# Side-chain replacements in a nanobody against DNA protection during starvation protein 2

The target was bacterial DNA protection during starvation protein 2: MKTDIGIKENDTKVVAGLLNKLLSDENVLYTKVRNAHWNVEGPDFHAQHVFFEELYTELAEIIDEVAERVRAIGHYAVGTMKEFLELTQLTEMKYKKNDSQGLISELLNDYESLIISLREDIKLAEEHNDAGTEDFLVGLLEKHEKNAWMLRSHLR

The starting nanobody, numbered sequentially along its chain, was: QVQLQESGGGLVQAGGSLRLSCAASGGALSEFSVAWFRQAPGKAREFAAGIDRSGGSTDYEDSVKGRFTISRDNAKNTMYLQMNSLKPEDTAVYYCAAALRSITDPLLFAIYARYWGKGTQVTVSS

Backbone model:
């Protein structure tokens, strides 16, 4: 059944496009945080193990919300590992050691990259008459900014 | 890391022709859909032509249809834009772009393009 929600189809196509790119970023980031959770070593192991779990648990909720927003505006979400890697701006995990500082530094760079792209996505959603997606993305921006601060506080 | 380098720009008289090339290094162009965008002075960058990963689907902006032809030579790791019947309005910096997803849709290409070239100037004098 065709979606009729008061937004032109070319506008929902663009907004779904940016959401599918974001969905891909969030899935790659999720996997990288899980990698850090599994593989961190050092004197702060327990604290970081718990911290990374908190991060990826929130990312799992965000992933679902982004995919469902794509559906809500009348498009299909991407859902294969190949598609995520094709669309993401992120790289898979590059840091090869297991200390928390290096893992956190790479994850912080990823969070900051998403924060920057979210600012652009918010502008694009507004330009394409999708106030609902604009507001949704502002909420994600705030969540990511908070977690970037939490990550950054581990680095001097 | 894929790098894209345009060449073939320059000064040409109205009605003339140019062929732009976009050479890729650091990766195989066969993995990408590719497109040409152009930016005239004082205007936004706009899609001109695109060709999907397989070469089976192409798309053109209306103002260049019938005059421009996009093609690819994966063996040479290069994409081309043949520009015929050039008009002063075609004056712009031309950029090549590459996206891993197989697409030619102008709106989505702009969002999904992962790599961009530096651009090559095309000037069409009257």
């Amino acid at each position: 059944m065709k979606t009729d929600i008061g937004i032109k189809e070319n506008d929902t196509k663009v907004v779904a496009g940016l959401l599918n790119k974001l969905l891909s970023d969030e899935n790659v980031l999720y996997t990288k945080v899980r990698n850090a959770h599994w593989n961190v070593e050092g004197p702060d192991f327990h604290a970081q193990h718990v911290f990374f779990e908190e991060l990826y648990t929130e990312l799992a909720e965000i992933i679902d919300e982004v995919a469902e927003r794509v559906r809500a505006i009348g498009h299909y979400a991407v859902g294969t590992m190949k598609e995520f890697l094709e669309l993401t701006q992120l790289t898979e995990m590059k840091y090869k050691k297991n200390d928390s500082q290096g893992l956190i530094s790479e994850l912080l760079n990823d969070y900051e990259s998403l924060i920057i792209s979210l600012r652009e996505d918010i502008k694009l959603a507004e330009e394409h008459n999708d106030a609902g997606t604009e507001d949704f993305l502002v909420g994600l921006l705030e969540k990511h900014e908070k977690n970037a601060w939490m990550l950054r506080s581990h680095l001097r | 890391q894929v790098q894209l380098q345009e060449s073939g720009g320059g000064l040409v008289q109205a009605g003339g022709s140019l062929r732009l090339s976009c050479a890729a290094s650091g990766g195989a162009l066969s993995e990408f859909s590719v497109a040409w965008f152009r930016q005239a002075p004082g205007k936004a960058r706009e899609f001109a032509a695109g060709i999907d990963r397989s070469g089976g689907s192409t798309d053109y902006e209306d103002s260049v249809k019938g005059r421009f032809t996009i093609s690819r030579d994966n063996a040479k790791n290069t994409m081309y834009l043949q520009m015929n019947s050039l008009k002063p309005e075609d004056t712009a910096v031309y950029y090549c772009a590459a996206a891993l997803r197989s697409i030619t849709d102008p709106l989505l290409f702009a969002i999904y393009a992962r790599y961009w070239g530096k651009g090559t100037q095309v000037t069409v004098s009257s």

All structures and binding effects described here were predicted by computer, and none was measured.

## 1. Position 107

Changing nanobody leucine 107 to phenylalanine, in the CDR3 loop, gave a much lower predicted affinity than the parent (the best design so far, here the starting one). Leu107 had rested against the target's helical Asn10, Lys13 and Val14. The mutant had no reliable binding pose, perhaps because a rigid ring fitted that surface poorly.

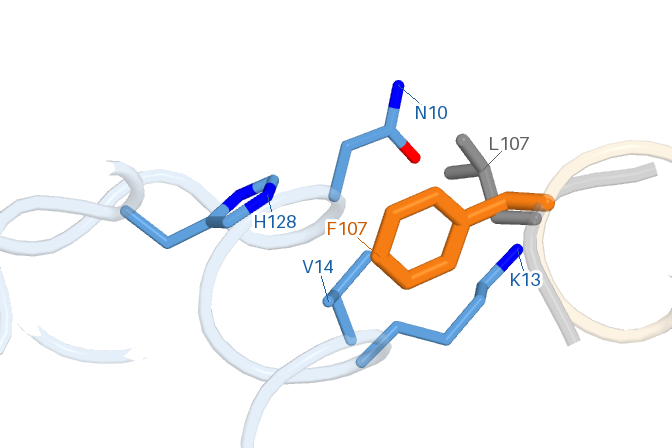
Leucine 107 to phenylalanine, overlaid on the parent's pose near target Asn10, Lys13 and Val14, with the old side chain gray, the new one orange and target residues blue. In every panel, a dashed line is a polar contact in that particular model; a bond that most other predictions lack is treated as absent in the text.

## 2. Positions 100, 101 and 112

A CDR3 mutant combining leucine 100 to aspartate, arginine 101 to histidine and tyrosine 112 to tryptophan ranked far worse. In the parent, Leu100 touched target Glu86, Arg101 formed salt bridges with Glu83 and Glu86, and Tyr112 hydrogen-bonded to the Gly17 backbone. Aspartate may have repelled Glu86, but the mutant's pose was too uncertain to tell.

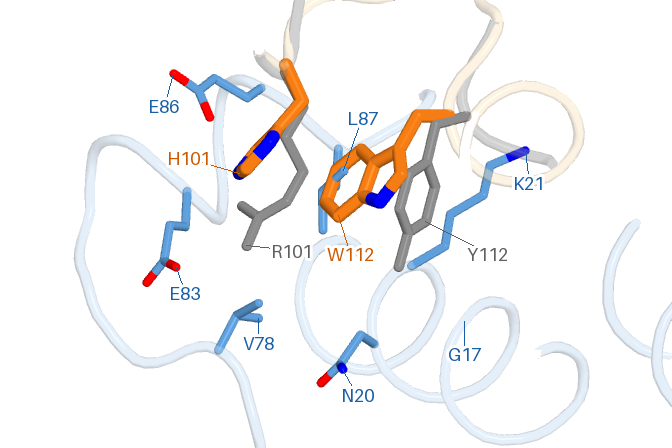
Tyrosine 112 to tryptophan and arginine 101 to histidine, overlaid on the parent's pose near target Gly17, Glu83 and Glu86.

## 3. Position 112

With tyrosine 112 to leucine alone, predicted affinity was much lower. Besides its hydrogen bond, the tyrosine had lain against target Gly17 and Leu87. Glycine has no side chain, so a flat ring can approach the helix backbone closely. No dependable pose emerged with leucine, which lacks both ring and hydroxyl.

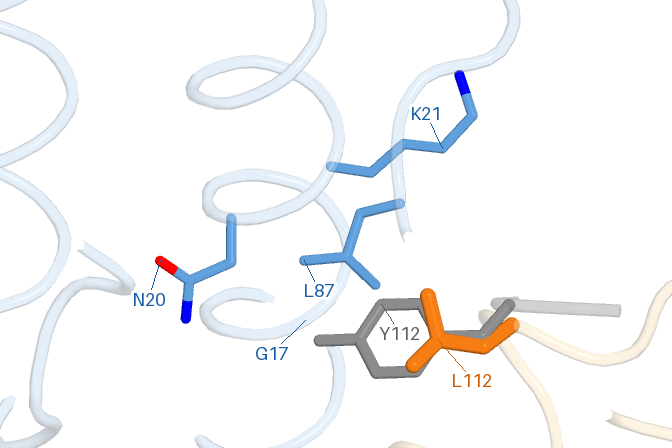
Tyrosine 112 to leucine, with target Gly17, Lys21 and Leu87.

## 4. Positions 101, 108 and 112

Arginine 101 to isoleucine, leucine 108 to asparagine and tyrosine 112 to phenylalanine together underperformed badly in silico. They removed the charge facing target Glu83 and Glu86, a nonpolar CDR3 side chain against Lys13, and the hydroxyl near Gly17. The mutant could not be placed with confidence, and any of these losses might have mattered.

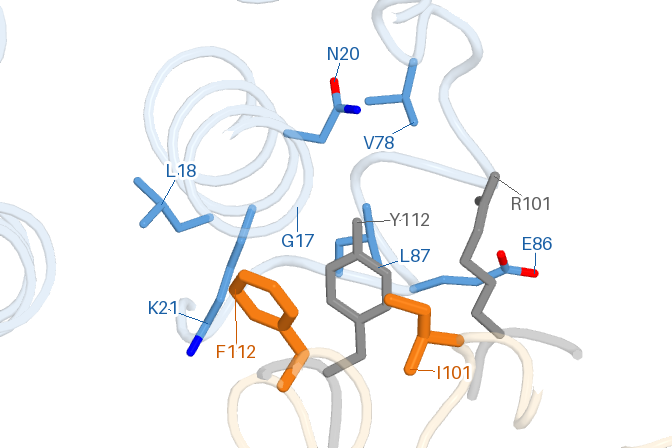
Tyrosine 112 to phenylalanine and arginine 101 to isoleucine, overlaid on the parent's pose near target Gly17, Glu86 and Leu87.

## 5. Position 101

Replacing arginine 101 with lysine gave a higher predicted affinity, and this mutant became the parent. Lysine kept the contact with target Leu87 but dropped the salt bridges to Glu83 and Glu86. The nanobody's Arg114, in CDR3, also lost its hydrogen bond to the Glu86 backbone. These losses did not explain the gain, but suggested that the salt bridges were dispensable.

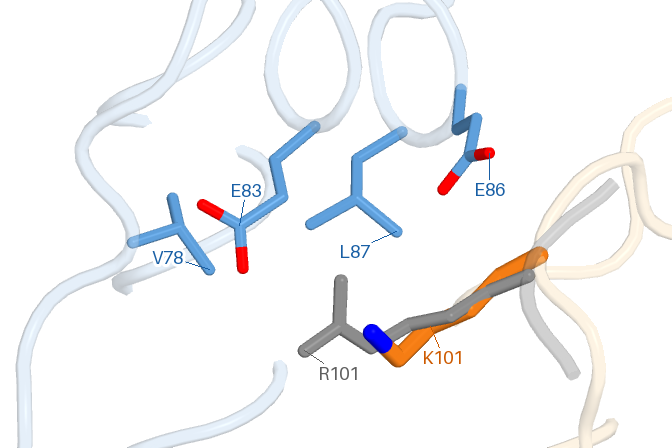
Arginine 101 to lysine, with target Glu83, Glu86 and Leu87.

## 6. Positions 100, 105 and 112

The mutant carrying leucine 100 to tyrosine, aspartate 105 to glutamate and tyrosine 112 to glutamate ranked far worse. Its pose was unresolved. In the parent, Leu100 touched target Glu86, Asp105 in CDR3 paired with Lys13, and Tyr112 covered Gly17 and Leu87. Putting a charge on that last, nonpolar patch was one plausible cost.

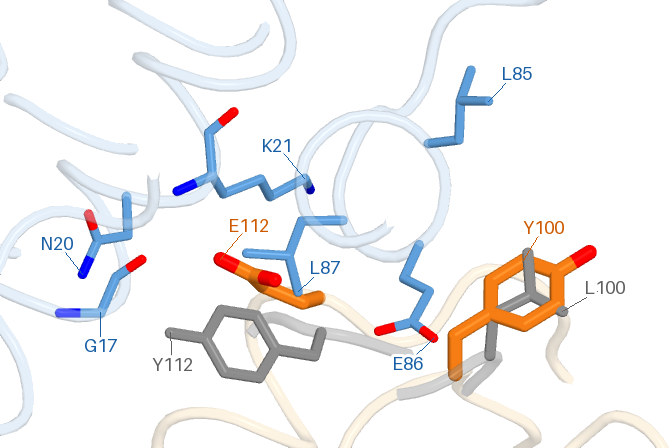
Tyrosine 112 to glutamate and leucine 100 to tyrosine, overlaid on the parent's pose near target Gly17, Glu86 and Leu87.

## 7. Positions 53, 100 and 105

After arginine 53 to lysine, leucine 100 to threonine and aspartate 105 to glutamate, predicted affinity was much lower. Arg53, in CDR2, had formed a salt bridge with target Glu86 despite the nearby positive Lys82. Lysine made no lasting contact, and Thr100 only grazed Glu86, whereas Glu105 preserved the bridge to Lys13. The weaker hold on Glu86 probably outweighed new contacts from nanobody Ile111 and Tyr112 to target Leu18 and Lys21, respectively.

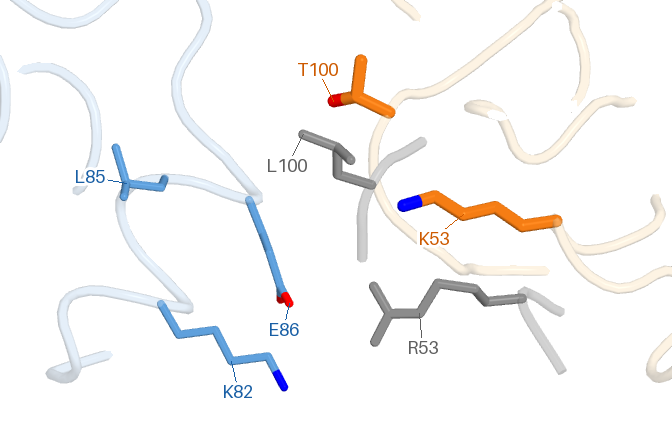
Leucine 100 to threonine and arginine 53 to lysine, with target Lys82, Leu85 and Glu86.

## 8. Positions 108, 111 and 112

Combining leucine 108 to asparagine, isoleucine 111 to serine and tyrosine 112 to tryptophan produced a far worse ranking. These CDR3 residues had lined the target helix at Lys13, Val14 and Gly17, respectively. Two polar side chains and a larger ring may have spoiled that fit, although there was no trustworthy pose to inspect.

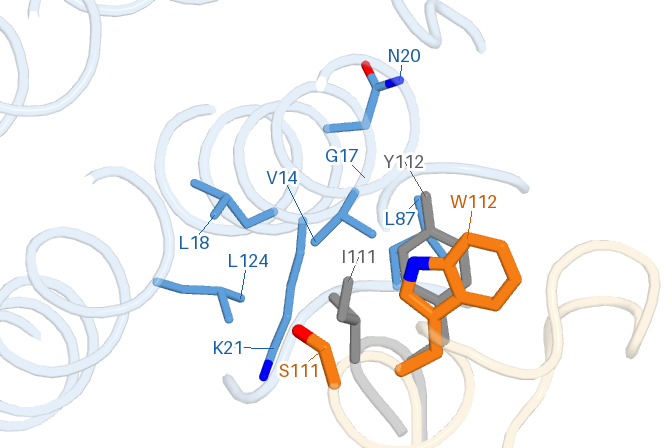
Isoleucine 111 to serine and tyrosine 112 to tryptophan, overlaid on the parent's pose near target Val14, Gly17 and Leu87.

## 9. Positions 101, 108 and 114

The mutant with lysine 101 to tyrosine, leucine 108 to valine and arginine 114 to lysine outperformed the parent in silico and took its place. Tyr101 kept the contact with target Leu87, while also leaning on Glu83 and hydrogen-bonding to it. Val108 still touched Lys13. Lys114 retained the hydrogen bonds to the backbone of Leu85 and the loop residue Thr88, and restored the one to Glu86, as suits an amino group among carbonyl oxygens. The benefit could not be assigned to one replacement.

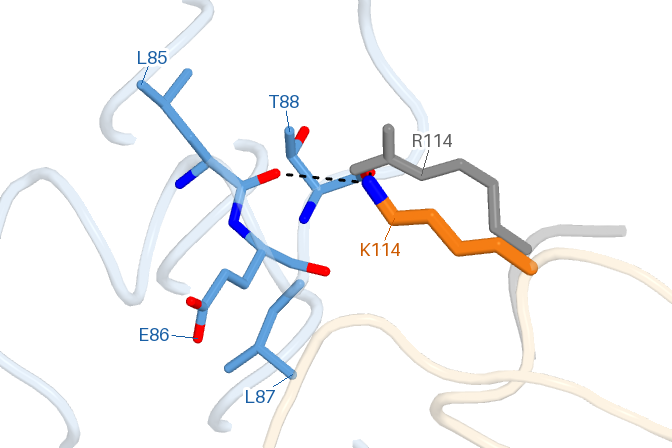
Arginine 114 to lysine, with target Leu85, Glu86 and Thr88.

## 10. Position 111

On its own, isoleucine 111 to serine left predicted affinity much lower. In this parent, Ile111 sat against the target's helical Leu124. The mutant found no convincing pose, suggesting that a small polar side chain could not substitute for that hydrophobic contact.

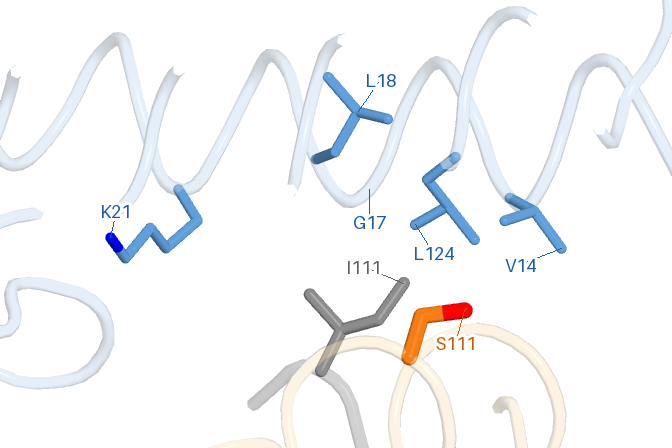
Isoleucine 111 to serine, with target Val14, Leu18 and Leu124.

## 11. Positions 29, 101 and 108

Leucine 29 to isoleucine, tyrosine 101 to arginine and valine 108 to leucine together ranked worse. Position 29, in CDR1, had no persistent target contact either way. Arg101 traded the ring's contacts with target Glu83 for a salt bridge, and Leu108 stayed against Lys13. Nanobody Ile111 shifted from target Leu124 to Gly17, while Leu107 gained Val14. The result hinted that Tyr101, Val108 or both had been useful.

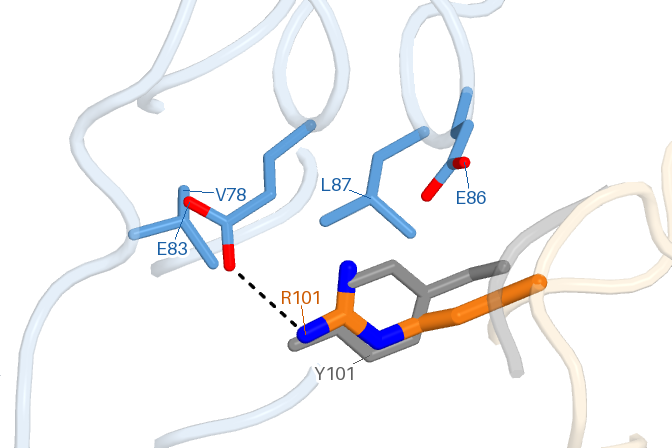
Tyrosine 101 to arginine, with target Glu83, Glu86 and Leu87.

## 12. Positions 100, 101 and 107

Predicted affinity was far lower with leucine 100 to tyrosine, tyrosine 101 to glutamate and leucine 107 to proline. Tyr100 still touched target Glu86, but Glu101 brought a negative charge near it, probably causing repulsion. Pro107 left Asn10 and only brushed Val14. Nanobody Arg53 also lost its salt bridge, and Tyr112 its hydrogen bond to target Gly17.

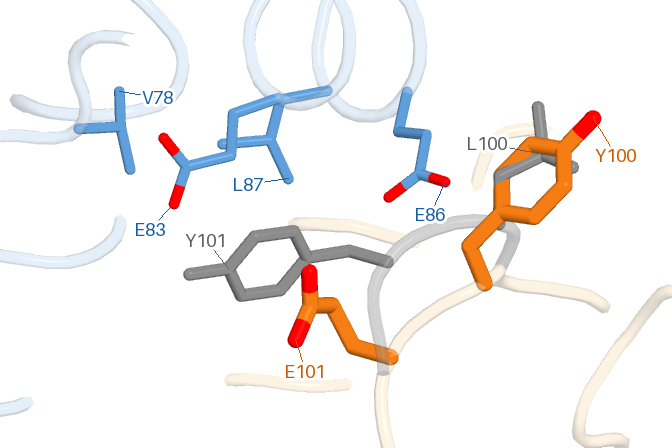
Tyrosine 101 to glutamate and leucine 100 to tyrosine, with target Glu83, Glu86 and Leu87.

## 13. Positions 53, 100 and 112

A mutant bearing arginine 53 to lysine, leucine 100 to phenylalanine and tyrosine 112 to leucine underperformed by a wide margin in silico. Lys53 again failed to hold target Glu86, although Phe100 kept touching it. Leu112 reached Leu87 but lost Gly17 entirely. Since that replacement had been costly alone, it probably contributed here too.

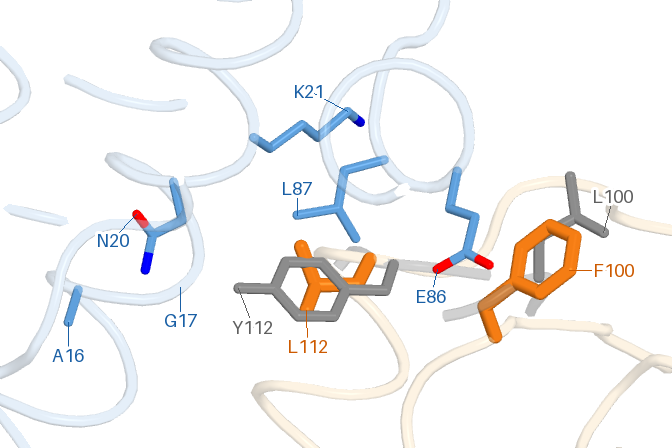
Tyrosine 112 to leucine and leucine 100 to phenylalanine, with target Gly17, Glu86 and Leu87.

## 14. Positions 53, 105 and 112

Changing arginine 53 to asparagine, aspartate 105 to lysine and tyrosine 112 to phenylalanine led to a far worse ranking. The pose was uncertain, but the replacements removed the charge paired with target Glu86, reversed the one paired with Lys13, and deleted the hydroxyl near Gly17. Their separate costs were unknown.

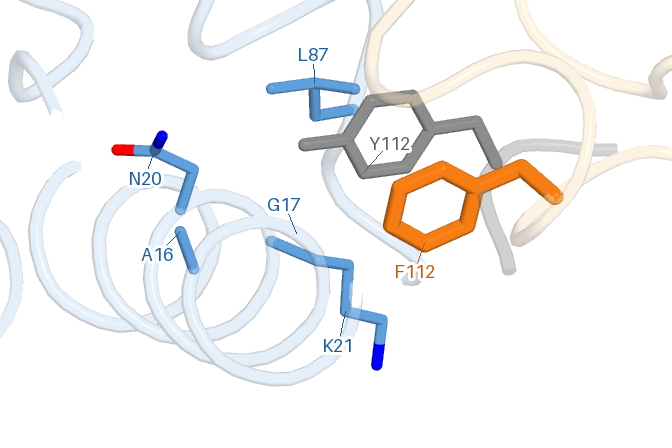
Tyrosine 112 to phenylalanine, with target Gly17, Lys21 and Leu87.

## 15. Positions 100, 105 and 107

Leucine 100 to arginine, aspartate 105 to glutamate and leucine 107 to threonine jointly gave a much lower predicted affinity. The original residues had met target Glu86, Lys13 and Asn10, respectively, and the mutant had no clear pose. Glu105 had kept its salt bridge in mutant 7, so losing the leucines seemed the likelier cause.

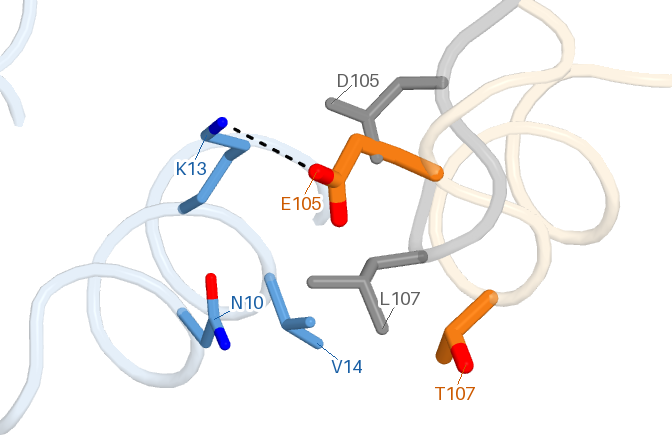
Leucine 107 to threonine and aspartate 105 to glutamate, with target Asn10, Lys13 and Val14.

## 16. Positions 32, 104 and 110

With phenylalanine 32 to leucine, threonine 104 to serine and alanine 110 to glycine, the mutant ranked better and became the parent. Position 32 lay in CDR1 and the others in CDR3. None consistently touched the target before or after, so contacts offered no explanation. The smaller residues may have let the loops settle more comfortably.

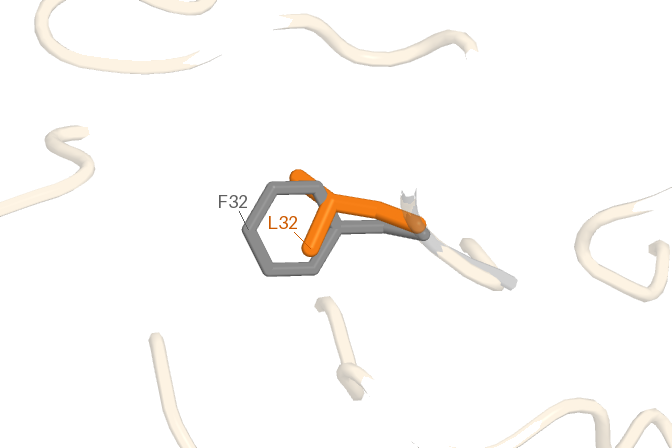
Phenylalanine 32 to leucine, with no target residue near enough to be drawn.

## 17. Position 101

The single replacement of tyrosine 101 to threonine lowered predicted affinity sharply. In this parent the ring spanned target Glu83, Glu86 and Leu87, whereas threonine reached only Leu87. Lysine had done well earlier with that same lone contact, so threonine's short, branched shape may have mattered beyond the contacts lost.

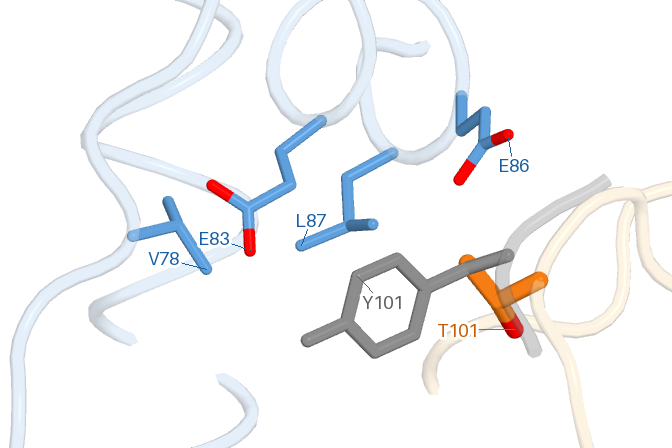
Tyrosine 101 to threonine, with target Glu83, Glu86 and Leu87.

## 18. Positions 101, 105 and 107

Tyrosine 101 to arginine, aspartate 105 to alanine and leucine 107 to isoleucine together underperformed heavily in silico. They removed the ring on target Glu83, Glu86 and Leu87, eliminated the charge paired with Lys13, and reshaped the side chain at Asn10. No credible pose remained. Arg101 had allowed one before, which pointed tentatively to the other replacements.

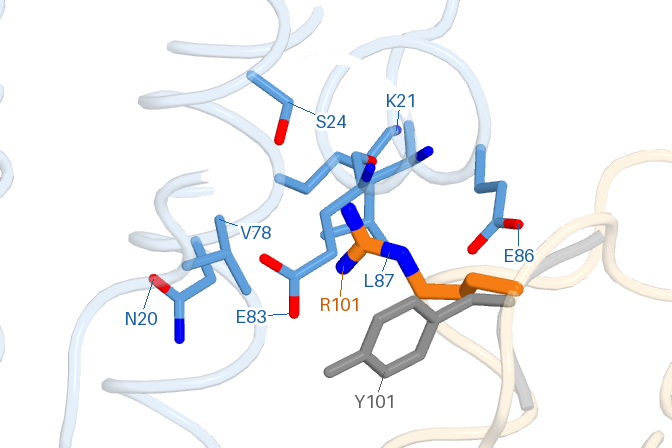
Tyrosine 101 to arginine, overlaid on the parent's pose near target Glu83, Glu86 and Leu87.

## What the predictions favored

Mutant 16 was the best overall, ranking far better than the starting nanobody and having a confidently modelled interface. It carried Leu32, Tyr101, Ser104, Val108, Gly110 and Lys114: QVQLQESGGGLVQAGGSLRLSCAASGGALSELSVAWFRQAPGKAREFAAGIDRSGGSTDYEDSVKGRFTISRDNAKNTMYLQMNSLKPEDTAVYYCAAALYSISDPLVFGIYAKYWGKGTQVTVSS

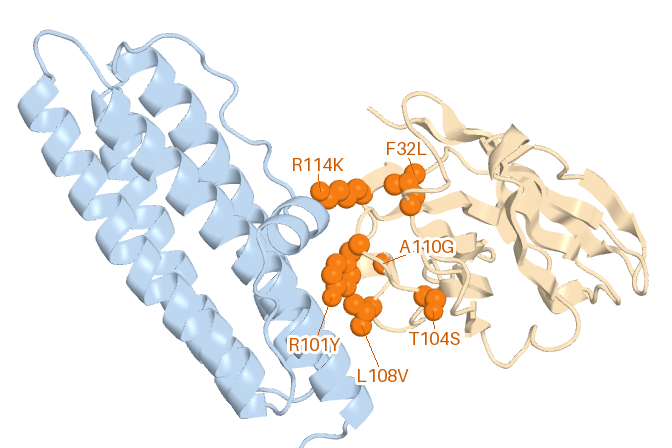
The whole final complex, with the target pale blue, the nanobody pale orange and side chains that differ from the start as orange spheres.

Along the target helix from Asn10 to Lys21, the predictions favored mostly nonpolar contacts. Nanobody Leu107 met target Asn10, Val108 met Lys13, and Ile111 reached the neighboring Leu124, while the acidic Asp105 paired with Lys13. Tyr112 supplied a ring against Gly17, Lys21 and Leu87, plus a hydrogen bond to the Gly17 backbone. Every mutant that replaced it ranked far worse, although only leucine was tested alone.

From target Lys82 to Thr88, the predictions favored nanobody Arg53 and Leu100 at Glu86, a long or aromatic side chain at 101 over Leu87, and a hydrogen-bond donor such as Lys114 facing the backbone. The highest-ranked design had tyrosine at 101 and no salt bridge there.

The clearest replacements to avoid, each tested alone, were threonine at 101, phenylalanine at 107, serine at 111 and leucine at 112. Combined replacements also argued, less directly, against acidic side chains near target Glu86 and against giving up the nanobody's charged partners for Glu86 and Lys13.